# Designing a minibinder against Peptidase S51

The target is Peptidase S51 from Candidatus Uhrbacteria, and the sequence used here may be just one domain of the protein. Its binding site combines loops and helices, offering charged side chains, aromatic rings and exposed backbone.

Target sequence: MSITLILTSAGMRMKNEILALLPKPAHQMKVAHIITAAKGEPDPSFAVRDVTFMRDLGFTVEDIDLEGKSIEELRPLFVDKDIVYVQGGNTFYLMKYICESGFDQLVQELIQQGKIYVGVSAGTIVAGTDIGTAEPADPNNVGLTDYTGMGLVDLVINPHHDRFGEEEAVQIYEHKTGKQVTRLTDNQMIVVVDGNIRIINHL

Starting binder, 76 residues: GIEELAAEVLDLATEVFALIQEASKTKSGADGARLTDFQHQAVRVAKYVDYMDEASMRKGYALLQELKALTEEIAS

The predicted pose of the binder on its target:
Amino acid sequence: MSITLILTSAGMRMKNEILALLPKPAHQMKVAHIITAAKGEPDPSFAVRDVTFMRDLGFTVEDIDLEGKSIEELRPLFVDKDIVYVQGGNTFYLMKYICESGFDQLVQELIQQGKIYVGVSAGTIVAGTDIGTAEPADPNNVGLTDYTGMGLVDLVINPHHDRFGEEEAVQIYEHKTGKQVTRLTDNQMIVVVDGNIRIINHL
Amino acid sequence: GIEELAAEVLDLATEVFALIQEASKTKSGADGARLTDFQHQAVRVAKYVDYMDEASMRKGYALLQELKALTEEIAS
């Protein structure tokens, strides 16, 4: 089975490019929408807006929260899903519950079965090898000390690169850690097919 | 119009982020913690404002102006 990751900054802003990569039209695709990161935000209403948008495109969407679930409870929720859509929000909140639930193991099984991983903001960051680029943006209120990402791709990613002028903060992170950071704007997505990495531009 | 307002929100967010980063170089303790919180709030505005909704953008802009003023007060 082919392994496909679609790693976005701003999600369905890239709808045309995402739809072009899908094996079936939206109305034949079922989405597991992972809302956990949005719960880490004081106002998670963007996640509801995004669900409405995806349904308007024709997708069937089920919200799934990793918090408080075991891998055994999660696994049956994904059986009939085509897309694992990991929503943005607080990266440290998301990563905590990825680890606690065993979703890091489960998602590897799902993509090996040919399900498509779509990351948005925090959901893109956690797919890489290190989540530390989130530090200037996201409060670590859950006390996470291990910043290792899920490692689905061998990249360290900083999304929203053109939104708030964070290039200096990214350079400080690179200097401090010795790691190279892939900058991703809201008009870009990273596509990974069987380890082959490409950047696709909107416009 | 809406595109001009979106650009104004993003420009102010960039300005506020830079001010907070500069102030953080010399502040620690309670002031440092406040600056970190301000930084996180400013980024939230830039990330999550609905750039198709004037009311959302105006609310975000007002929050950024408040964060700017609070940052300048700490830095003075």

Every structure and outcome below is a computed prediction, not a laboratory measurement.

At the start, L10, T14 and F17 on the binder's first helix lie along the target stretch containing R163, F164 and E166. The second helix supplies the other contacts, reaching that same stretch, the target's E135 to P139 segment, and its E41, F46, R49, G89 and H160. Each design is made from the running best, initially the starting binder, and compared with it.

## 1. R44E

Does R44E bring about stronger binding than that of the running best? No, predicted binding weakens sharply.

R44, on the binder's second helix, forms a salt bridge with target E41. With glutamate there, the binder has no reliable placement. Reversing the charge probably turns attraction into repulsion, and the starting binder stays the running best.

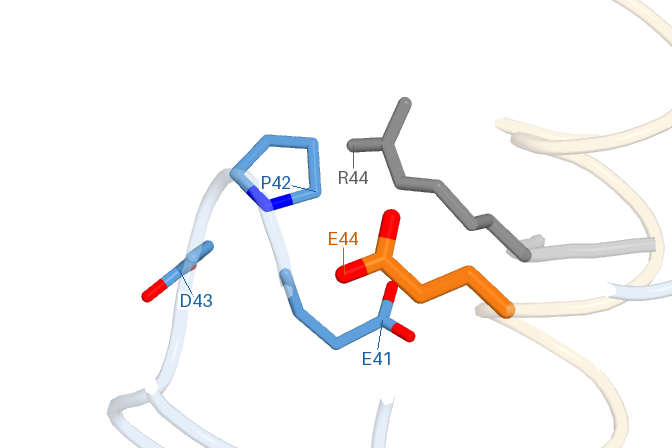
R44E is shown with the old side chain in gray, the new one in orange, and target E41, P42 and D43 in blue. In every panel, a dashed line is a polar contact in that particular model; the text counts only contacts that most of the models share.

## 2. V43P and R44L

Suppose V43P and R44L enter the second helix: what happens to binding? It is predicted to fall steeply, so neither is kept.

Binder V43 normally rests against target A137 and F164 while R44 pairs with target E41, but this design's position is uncertain. Proline can disrupt the middle of a helix and leucine cannot form a salt bridge, so either mutation could be responsible.

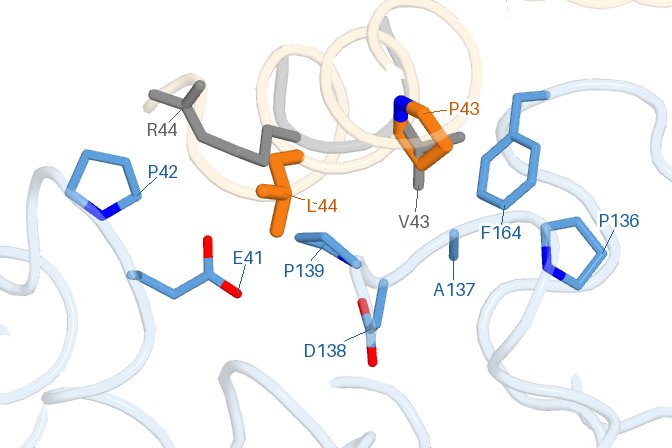
V43P and R44L are overlaid on the earlier design's pose, with target E41, A137, D138 and F164.

## 3. T14I, H40L and A46L

Will T14I, H40L and A46L let the binder engage the target more strongly? No, far less strongly in the prediction, and all are discarded.

In the running best, T14 and A46 touch target F164, while H40 hydrogen-bonds to the backbone of target E135 and lies against A137, D138 and P139. The mutated binder yields no dependable complex. Leucine lacks histidine's polar ring, and the larger side chains at 14 and 46 may crowd target F164, but these effects cannot be separated.

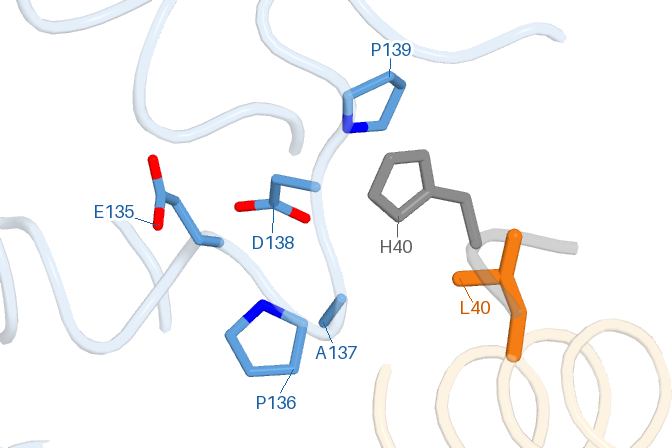
H40L is shown beside target residues E135 to P139.

## 4. T14S and Q39N

Do T14S and Q39N give stronger binding than the running best has? Yes, stronger binding is predicted, and both carry forward.

On the first helix, S14 gives up threonine's steady contact with target F164. On the second, N39 keeps glutamine's hydrogen bond to the backbone of target P136. Binder K47 now touches target F164, and Y48 gains a backbone hydrogen bond to target R49. The smaller side chains may let the second helix settle better, though neither can take the credit alone.

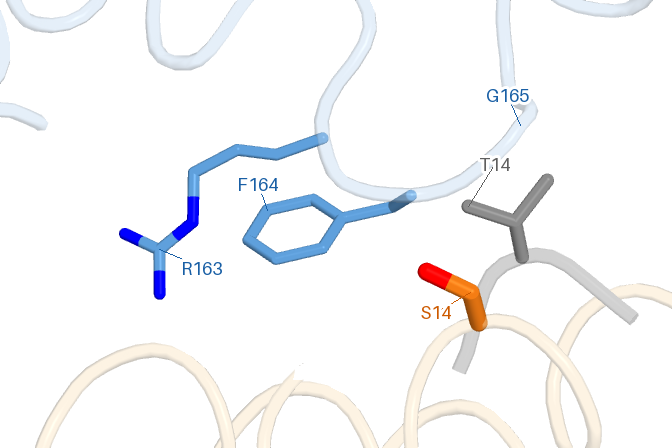
T14S appears with target R163, F164 and G165.

## 5. F17L, V43E and A46L

If F17L, V43E and A46L are introduced, what happens to binding? Modelled binding decreases greatly, leaving the running best unchanged.

The original binder residues all lie against target F164, and after the mutations the binder cannot be placed with confidence. Losing a ring, putting a charge in a nonpolar patch and enlarging a close-fitting alanine could each spoil the fit.

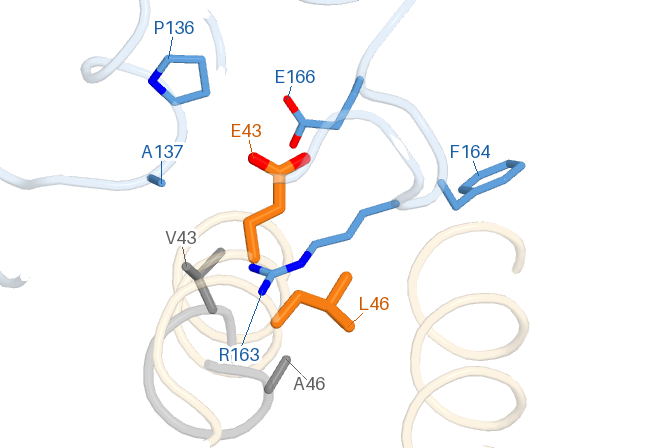
V43E and A46L are drawn with target P136, A137, R163, F164 and E166.

## 6. L10F, F17Y and K59M

Will L10F, F17Y and K59M help the binder hold the target more strongly? No, the predicted hold is much weaker, and they are dropped.

Binder F10 leans on target R163, which leucine only grazes, and Y17 touches target E166 as well as F164. Position 59, on the third helix, has no lasting contact either way. The second helix rearranges its contacts: K47 leaves target F164 for G89, Y48 loses hydrogen bonds to target R49 and G89, and Y51 reaches target F46 and R49. Added bulk on the first helix may be unsettling the second.

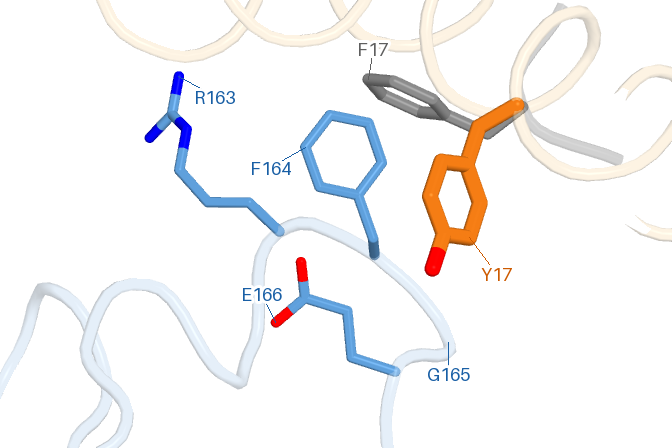
F17Y is shown against target residues R163 to E166.

## 7. R44Y

Does R44Y strengthen binding relative to the running best? No, computed binding weakens greatly, so arginine stays.

Here binder R44 forms salt bridges with target E41 and D138 and hydrogen-bonds to the backbone of A137. Tyrosine instead contacts target D43 and bonds to its backbone, while binder H40 loses its hold on target E135, A137 and D138. A neutral ring seems a poor substitute for a positive group between acidic residues.

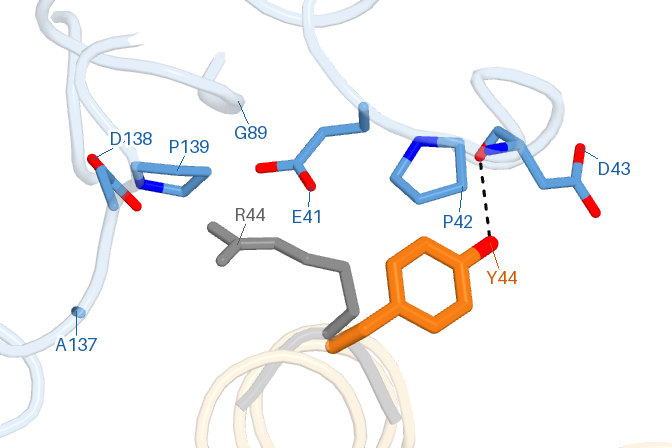
R44Y appears among target E41, D43, A137 and D138.

## 8. F17M, Q21L and R44F

What happens to binding with F17M, Q21L and R44F? It is predicted to decrease, and the running best stands.

Binder M17 still touches target F164, but L21 only rests against target E168, where glutamine makes a hydrogen bond. F44 lies along target E41, P42 and D43 without arginine's polar bonds, and binder D50 loses its salt bridge to target R49. New salt bridges from binder K25 to target E168 and binder K47 to target E41 apparently fail to compensate.

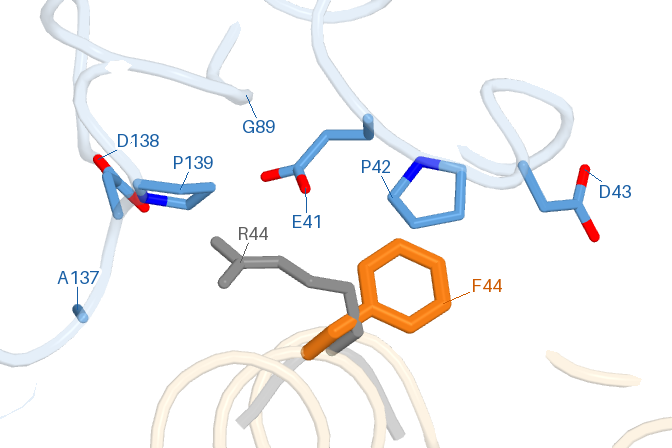
R44F is drawn with target E41, P42, D43 and D138.

## 9. D50P

Will D50P let the binder engage the target more strongly? Yes, more strongly by prediction, and this becomes the running best.

Binder D50, late in the second helix, forms a salt bridge with target R49, whereas proline makes no stable contact. Nearby, binder Y48 trades hydrogen bonds with target R49 and G89 for a bond to E41, binder Y51 meets target F46, and binder R44 meets target P42. Proline's restricted backbone may position its neighbours well enough to outweigh the lost salt bridge.

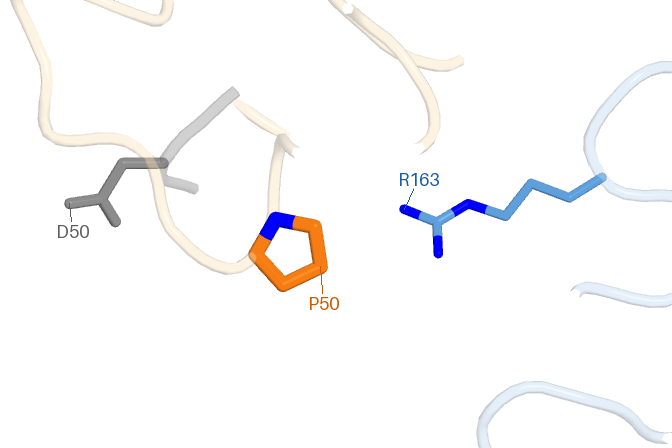
D50P is shown with target R163, the old binder overlaid on the new pose.

## 10. Q21R

Does Q21R bring stronger binding than the running best offers? Yes, modelled binding strengthens, and R21 is kept.

This first-helix position retains its hydrogen bond to the backbone of target G165, and arginine adds packing and a salt bridge with target E168. A long, positive side chain plausibly suits this acidic neighbour. The gain comes even though binder K47 loses contact with target D138 and H160.

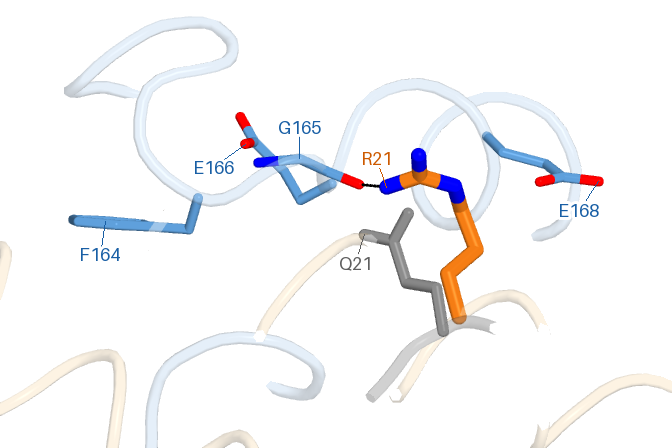
Q21R appears beside target F164, G165, E166 and E168.

## 11. K47L, L63S and Q65E

Suppose K47L, L63S and Q65E come in together: what happens to binding? Predicted binding increases, and all three join the running best.

By now binder K47 hydrogen-bonds to target S121 and the G89 backbone, and touches F164. Leucine gives up those bonds and nestles against target H160 and F164. A nonpolar side chain may fit these rings without the cost of burying a charge. Binder positions 63 and 65, on the third helix, make no steady contact before or after, but an indirect contribution remains possible.

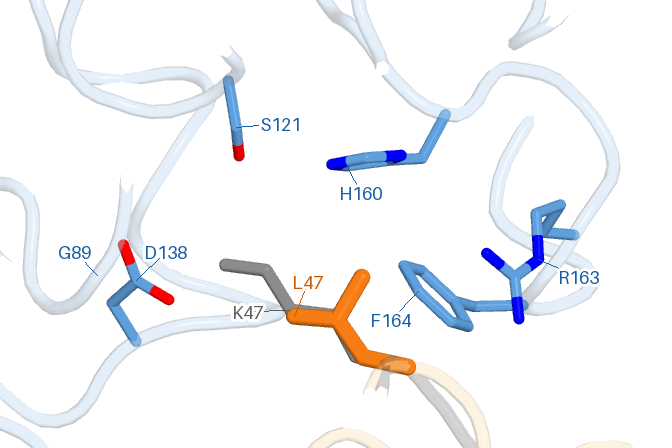
K47L is shown among target G89, S121, H160 and F164.

## 12. K25Y

Will K25Y make the binder grip the target more strongly? No, it is expected to grip far less strongly, so lysine remains.

Binder K25, on the first helix, only brushes target E168, yet tyrosine leaves the complex without a trustworthy arrangement. Losing a positive charge near that glutamate may matter, but so faint a contact does not explain so large a drop.

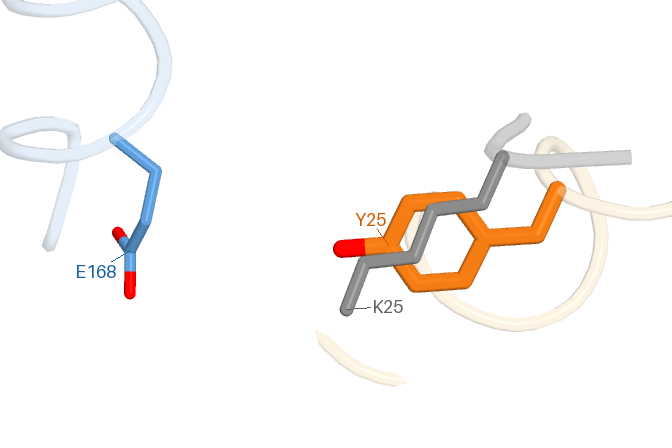
K25Y is drawn with target E168.

## 13. Y51E

Does Y51E produce stronger binding than that of the running best? No, predicted binding weakens severely, and tyrosine is retained.

Y51, on the binder's second helix, lies against target F46, R49 and D50, hydrogen-bonding with R49 and D50. With glutamate, no convincing binding position emerges. The mutation removes a broad aromatic surface and probably sets a negative charge against the target's D50.

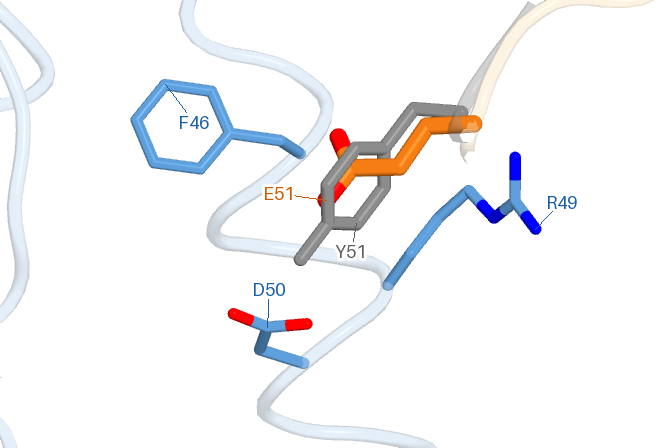
Y51E is overlaid on the earlier design's pose, beside target F46, R49 and D50.

## 14. V9I and R21Q

How does binding respond to V9I and R21Q? It decreases in the prediction, and neither is adopted.

Position 9 on the binder's first helix has no persistent target contact with either side chain. Binder R21 bonds to the backbone of target G165 in the running best, while Q21 bonds to target E168 instead. The result agrees with the preference for arginine in design 10, though V9I may also contribute.

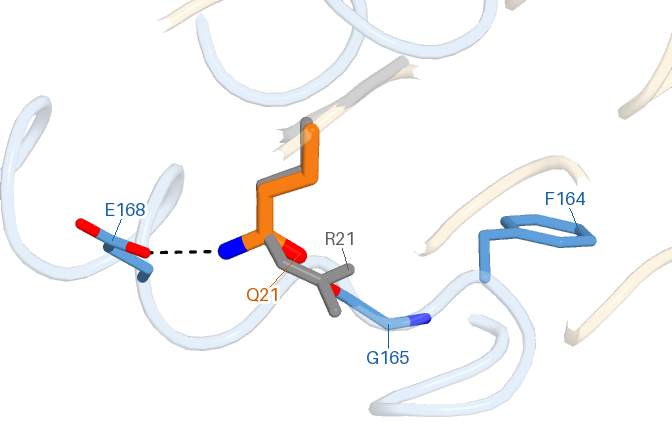
R21Q appears with target F164, G165 and E168.

## 15. F17M, K25L and L47F

Will F17M, K25L and L47F let the binder engage more strongly? No, computed binding is far weaker, and the running best holds.

Binder M17 keeps contact with target F164, and L25 loses lysine's faint touch on target E168. F47 retains leucine's contacts with target H160 and F164, adding contact with A137 and a backbone hydrogen bond to R163. These contacts do not account for the loss, and no single mutation can be blamed.

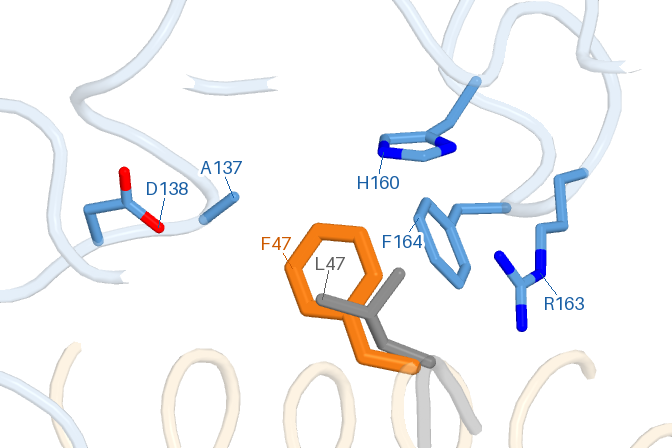
L47F is shown with target A137, H160, R163 and F164.

## 16. R44Y

Does R44Y bring about stronger binding when made in the present running best? No, predicted binding again weakens sharply, and R44 stays.

Binder R44 links target E41 and D138 through salt bridges, touches P42 and bonds to the A137 backbone. This time the tyrosine design cannot be reliably positioned. The intervening mutations do not appear to have eased the need for arginine.

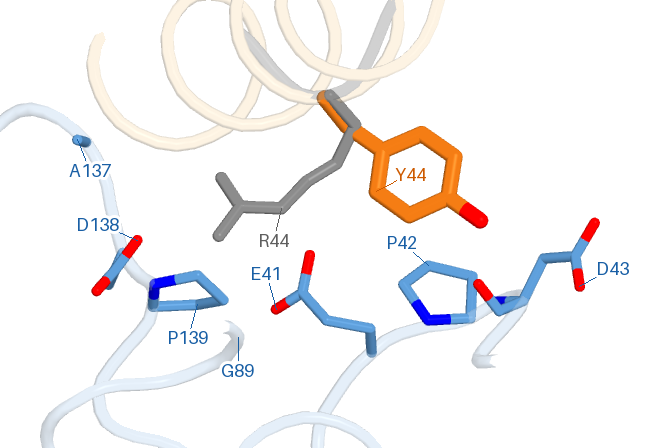
R44Y is overlaid on the earlier design's pose, with target E41, P42, A137 and D138.

## 17. H40R

If H40R is introduced, what happens to binding? It is predicted to drop greatly, so histidine is kept.

Arginine preserves binder H40's packing against target A137, D138 and P139 and its bond to the E135 backbone, but lacks the bond to the D138 backbone. Histidine's compact ring may fit this segment more precisely, although the modest contact change only partly explains the result.

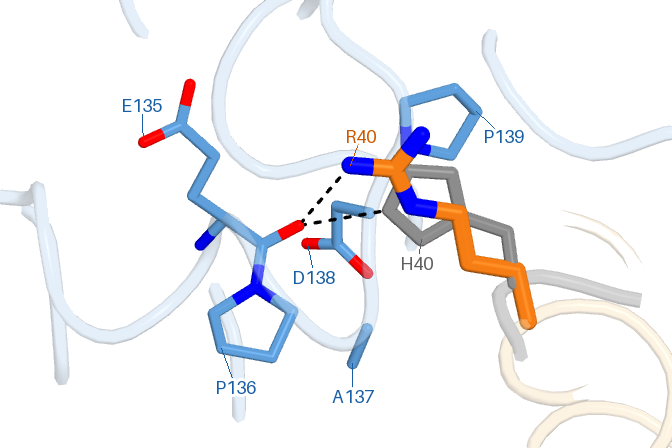
H40R is drawn alongside target residues E135 to P139.

## The resulting binder

The best overall is design 11, which carries T14S, Q21R, Q39N, K47L, D50P, L63S and Q65E. It is predicted to bind far better than the starting binder, with a confidently modelled interface.

Final sequence: GIEELAAEVLDLASEVFALIREASKTKSGADGARLTDFNHQAVRVALYVPYMDEASMRKGYASLEELKALTEEIAS

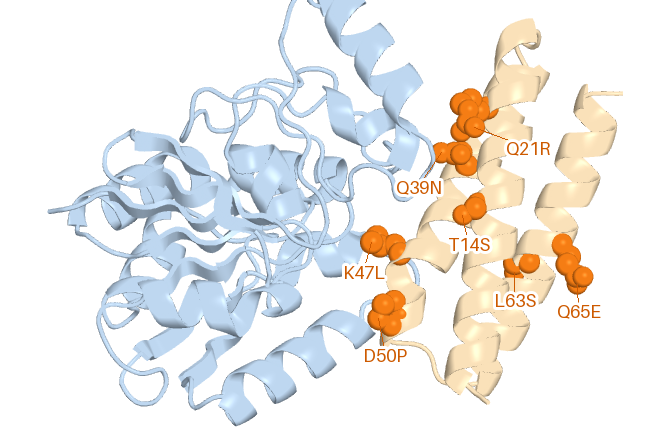
The whole final complex shows the target in pale blue, the binder in pale orange, and side chains that differ from the start as orange spheres.

## What this target wants from a binder

The predictions favor an interface carried mainly by the binder's second helix. Its polar anchors are R44, between target E41 and D138, and H40, which joins N39 in bonding to the backbone of the target's E135 to P139 segment. Around target F164, they favor nonpolar binder residues: F17, V43, a small A46 and L47. Binder Y48 and Y51 supply rings and hydrogen bonds near target E41, F46, R49 and D50, perhaps helped by binder P50. On the first helix, R21 and K25 are favored near target G165 and E168.

The clearest things to avoid, each tested alone, are glutamate or tyrosine at binder position 44, arginine at 40, glutamate at 51 and tyrosine at 25. Proline or glutamate at 43 and extra bulk around target F164 also look unfavorable, though they appear only alongside other mutations. A design can gain contacts and still lose predicted affinity, so judge each side chain by how it suits its patch of the target and what it does to its neighbours.